# Designing a nanobody against a RelE/ParE family toxin

The target is a type II toxin-antitoxin system RelE/ParE family toxin from Alphaproteobacteria.

Target sequence: MTRALKFRPAARRNVKRLAVFLGEAPESIADALIRKLENETDRLRRTPFIGRPLRDTPLREWITRYGRSAYVIRYTVSDKAVTIVRLWHGKENRPR

Starting nanobody, numbered sequentially: QVQLVESGGGSVQAGGSLRLSCAASGRTSSIKAMAWFRQAPGKERENVAVIYLQFDLTYYAESVKGRFTISRDNAKNTVYLQMNSLKPEDTAVYYCAAGARSSSSRSRPGYYNYWGQGTQVTVSS

All structures here are computed, and each verdict of stronger, weaker or unchanged binding is a prediction rather than a measurement.

## 1. Y52F and S104R

With Y52F in CDR2 and S104R in CDR3, predicted binding is reduced. In the starting design, our baseline, Y52 hydrogen-bonds to target D31 and rests against I34, while the backbone of S104 bonds to target R35. Phenylalanine lacks the bonding hydroxyl, and arginine brings positive charge near R35. Either could hurt, but the mutant cannot be placed reliably on the target.

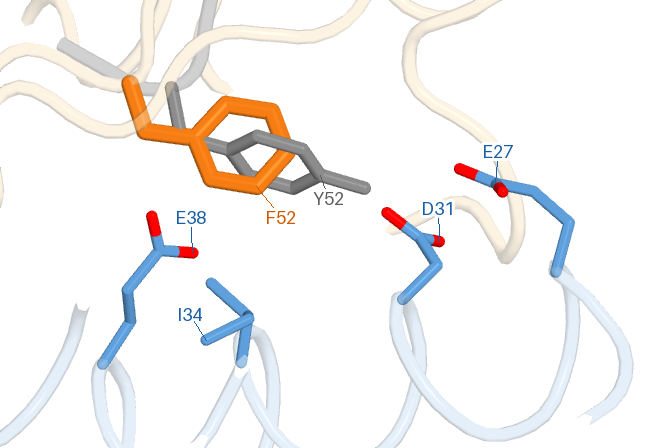
Y52F near target E27, D31, I34 and E38, with the old side chain gray, the new one orange and target residues blue. These views use one predicted model apiece and draw its polar contacts as dashes; a bond that most other predictions lack is treated as absent in the text.

## 2. Q54K and S103Y

The mutant carrying Q54K and S103Y is inferior by the score. Binder Q54 lies against target F7 and E38 and hydrogen-bonds to T41, whereas S103 only grazes target R35. No dependable binding mode emerges, and the effects of the two edits cannot be separated.

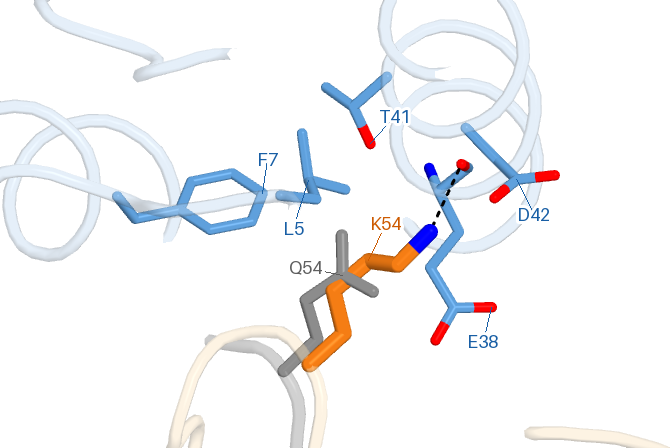
Q54K with target L5, F7, E38, T41 and D42.

## 3. F55K and D56W

Together, F55K and D56W are predicted to make binding much weaker. Binder F55 nestles among target F7, V15, I34, L37 and E38, while D56 skims R12 and K16. Burying lysine in this largely hydrophobic patch is plausibly costly, though the mutant's placement is uncertain and the tryptophan may contribute.

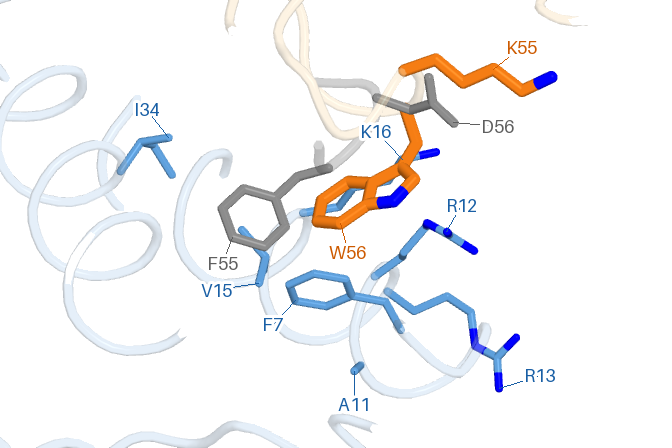
F55K and D56W laid onto the earlier pose, with target F7, R12, V15, K16 and I34.

## 4. S103E

S103E leaves predicted binding essentially unchanged. The serine brushes target R35, and the glutamate makes no lasting contact. An opposite charge nearby evidently does not guarantee a salt bridge. The baseline stays.

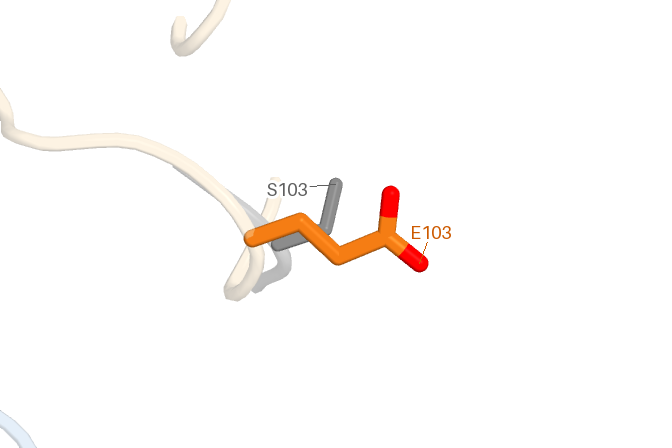
S103E, with no target residue near enough to draw.

## 5. S29D and A33I

With S29D and A33I in CDR1, the nanobody is predicted to bind more tightly, and this mutant becomes the baseline. Neither original residue steadily contacts the target; D29 still does not, and I33 just reaches target D31.

The larger changes lie elsewhere. Binder K32 now meets target E38, Q54 bonds to the E38 backbone, and R106 meets target E27 while losing its salt bridge to D31. The backbone bonds from binder S102 and S104 to target R35 disappear. The benefit may come from resettled loops, and cannot be assigned to either edit alone.

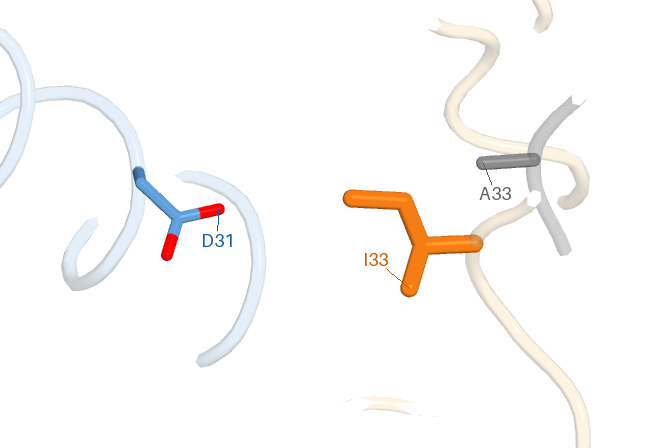
A33I beside target D31.

## 6. A100E

Predicted binding is reduced by A100E in CDR3. The alanine lightly touches target R35, but glutamate fails to engage it. Binder K32 loses contact with target E38, Y52 no longer leans on target D31, and Y111 loses its hydrogen bond to D31. These disturbances seem to outweigh a new salt bridge from binder D56 to target R12.

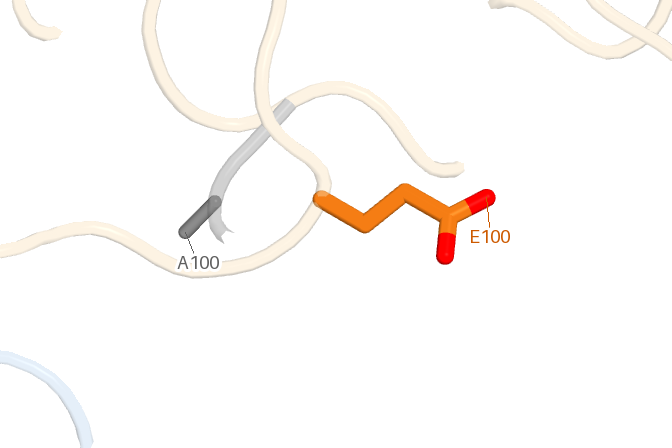
A100E, with the old binder laid onto the new pose and no target residue near enough to draw.

## 7. Q54R

Q54R scores about level with the baseline and is not kept. Like glutamine, arginine lies along target L5, F7 and E38 and hydrogen-bonds to T41 and the E38 backbone. It adds a salt bridge to target D42, and binder D56 pairs with target R12, but the bond from residue 54's own backbone to E38 goes. Extra ion pairs may only repay the cost of shedding their water.

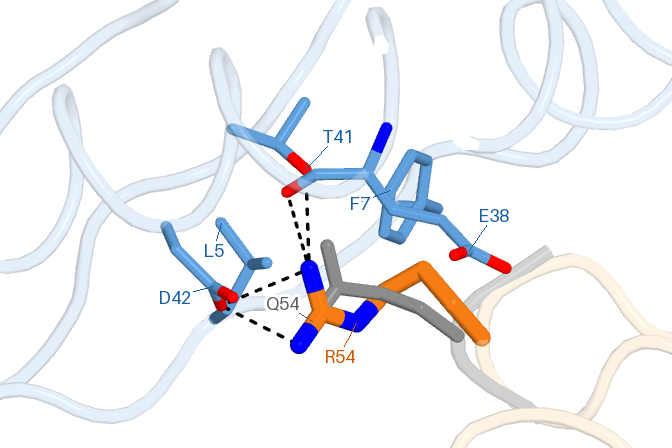
Q54R with target L5, F7, E38, T41 and D42.

## 8. K32H

The K32H mutant is predicted to bind more weakly. Binder K32 reaches the acidic target residues E38 and D42, whereas the shorter, mostly neutral histidine sits against target R35. A long, positive side chain appears to suit this site, and a salt bridge gained between binder D56 and target R12 does not compensate.

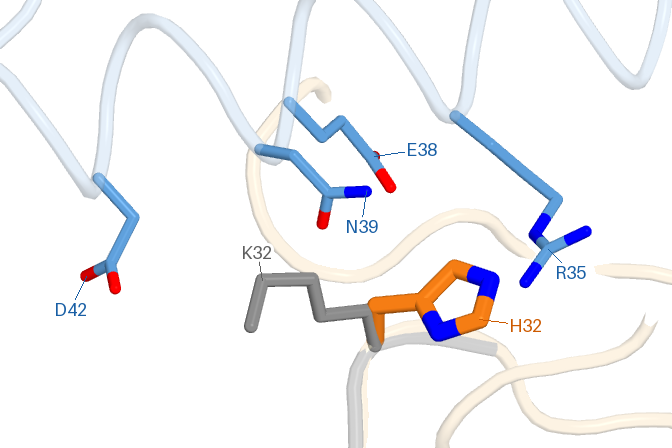
K32H with target R35, E38, N39 and D42.

## 9. D56E

D56E in CDR2 improves predicted binding and joins the baseline. Aspartate makes only glancing contact with target R12, while glutamate lies against it. The extra methylene probably gives the acid a more comfortable reach to this arginine. The gain comes even though binder K32 loses contact with target E38.

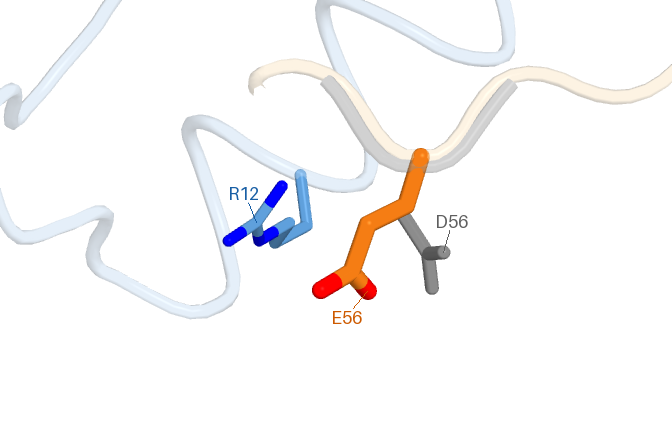
D56E beside target R12.

## 10. S107K

S107K in CDR3 is inferior by the score. The serine hydrogen-bonds to target E27, whereas lysine touches E27 without that bond. Despite the complementary charge, a long, flexible side chain may fit poorly here.

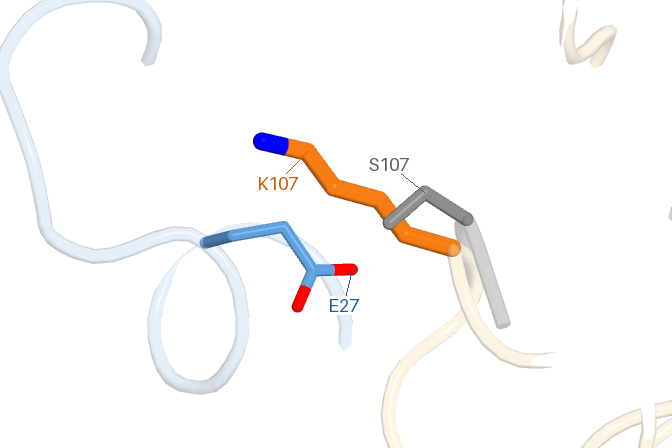
S107K beside target E27.

## 11. F55L

F55L lowers predicted binding. Leucine keeps the contacts with target F7, V15 and E38, and the backbone bonds to R12 and E38, but no longer reaches L37 or T41. Elsewhere, the backbone of binder L53 gains a bond to target E38, and S107 loses its bond to target E27. Hydrophobicity alone seems insufficient, as the larger ring fills the patch better.

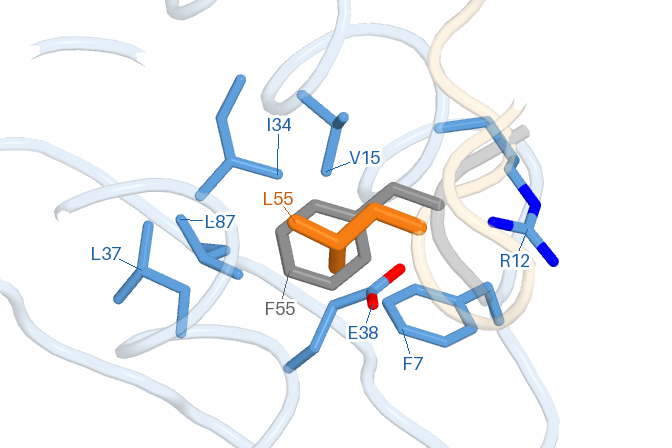
F55L with target F7, R12, V15, I34, L37, E38 and L87.

## 12. Y52E

Predicted binding is sharply reduced by Y52E, and the mutant has no trustworthy docked position. Tyrosine hydrogen-bonds to target D31 and covers both D31 and I34. Glutamate removes the ring and the hydroxyl and would put negative charge beside D31, a likely source of repulsion.

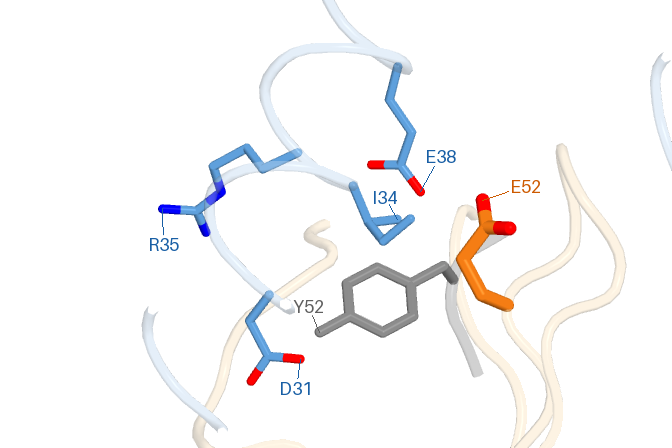
Y52E with target D31, I34, R35 and E38.

## 13. K32I

K32I is far inferior by the score. Lysine's salt bridge to target D42 is lost, and isoleucine, like histidine earlier, settles against target R35. Contacts also lapse between binder Y52 and target D31, Q54's backbone and target E38, and F55 and target T41. Binder Q54 gains target F7 and R106 regains its salt bridge to target D31, to little avail. Both replacements suggest that the lysine anchors this edge of the interface.

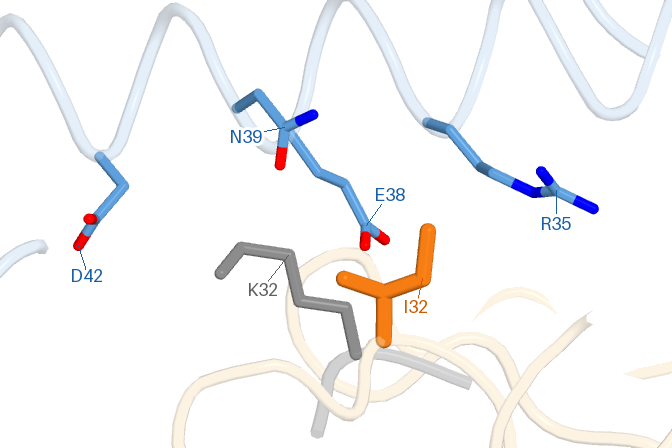
K32I with target R35, E38, N39 and D42.

## 14. S107R

With S107R, the nanobody is predicted to bind more weakly. Arginine replaces serine's hydrogen bond to target E27 with a salt bridge, so the contacts alone do not explain the decline. Taken with S107K, it suggests that long, basic side chains are unwelcome here.

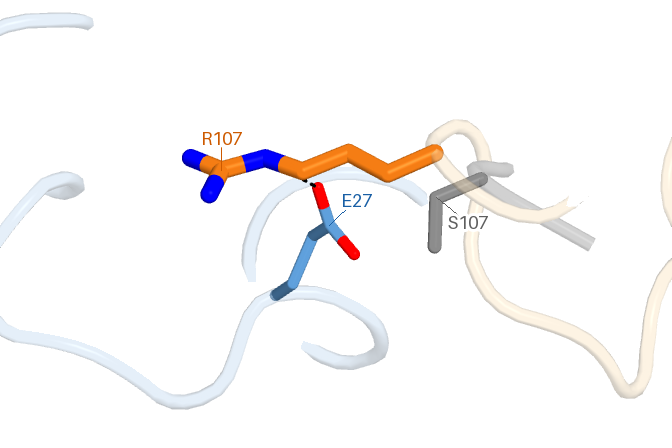
S107R beside target E27.

## 15. L53Q

Predicted binding is about the same after L53Q in CDR2, so the baseline stands. Both side chains only skim target E38, which probably explains the tolerance. Binder F55 gains contact with target L87, while Q54 loses its bond to the target's E38 backbone.

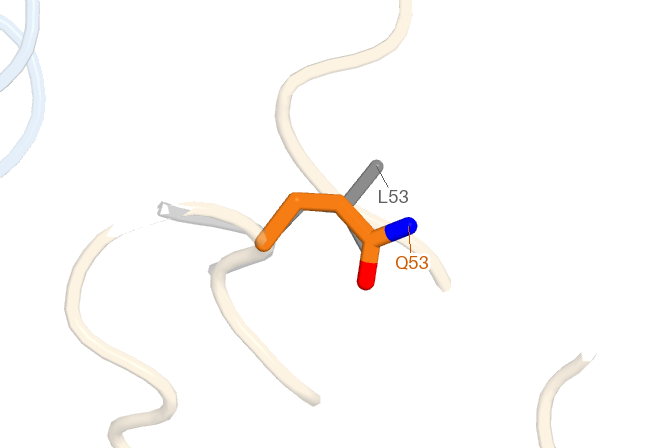
L53Q, with no target residue near enough to draw.

## 16. Q54I

The Q54I mutant is superior by the score and becomes the baseline. Isoleucine gives up glutamine's hydrogen bond to the target's E38 backbone, but keeps its own backbone bonds to R12 and E38 and adds contact with F7. Binder F55 also reaches target L87. Better hydrophobic packing appears to outweigh the lost polar contacts, which include the bond from binder S107 to target E27.

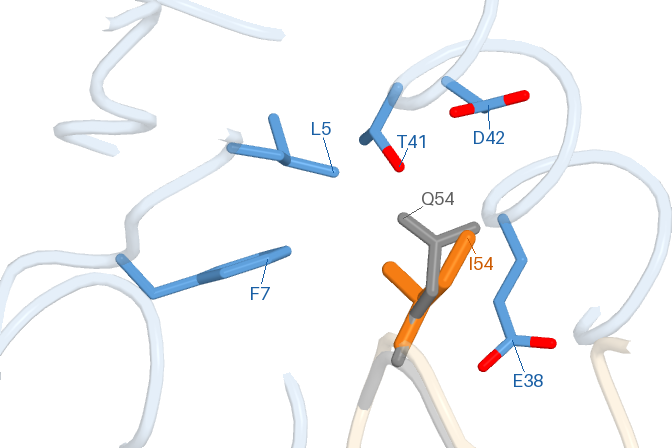
Q54I with target L5, F7, E38, T41 and D42.

## 17. I54W and A100W

Combining I54W and A100W greatly reduces predicted binding. W54 keeps its contact with target E38 and its backbone bonds but trades target F7 for L5. W100 touches target R35 as alanine does, while binder Y52 loses contact with R35. Either bulky ring, or both, may crowd the interface.

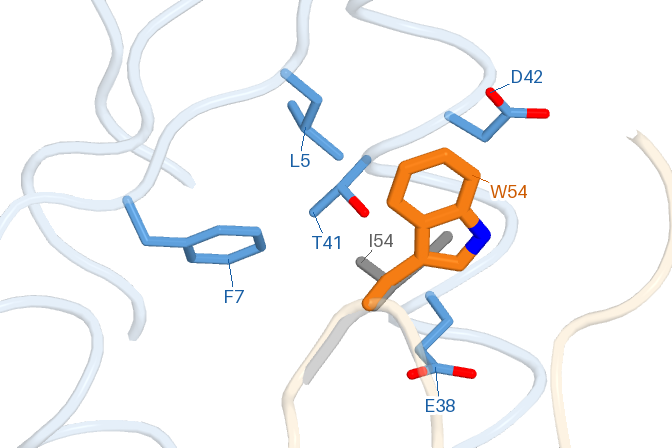
I54W with target L5, F7, E38, T41 and D42.

## What the target asks of a binder

The best design carries S29D, A33I, Q54I and D56E. It is far superior to the start by the score, and its interface is predicted with confidence.

Final sequence: QVQLVESGGGSVQAGGSLRLSCAASGRTDSIKIMAWFRQAPGKERENVAVIYLIFELTYYAESVKGRFTISRDNAKNTVYLQMNSLKPEDTAVYYCAAGARSSSSRSRPGYYNYWGQGTQVTVSS

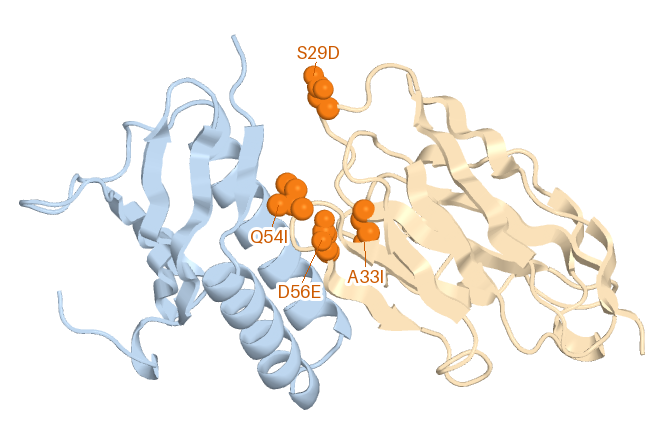
The final complex, with the target pale blue, the binder pale orange and side chains that differ from the start as orange spheres.

The predictions favor a hydrophobic center in CDR2. Binder F55 fills the patch around target F7, V15, L37 and L87, with a compact isoleucine at 54 beside it. Binder L57, never varied, covers target V15, K16, A19 and I34.

Around this center, they favor well-placed polar groups: lysine at 32 for target N39 and D42, glutamate at 56 for a salt bridge to target R12, and tyrosine at 52 for target D31 and I34. In CDR3, the unvaried S105 and R106 engage target E27, and Y111 bonds to target D31 and R35. D29 and I33 are supported only as a pair, while positions 53 and 103 each tolerate the single edit tested.

The predictions argue against shrinking F55, replacing K32 with histidine or isoleucine, placing glutamate at 52 or 100, putting long basic residues at 107, and introducing tryptophans at 54 and 100 together. On this surface, fit appears to matter more than simply adding opposite charges.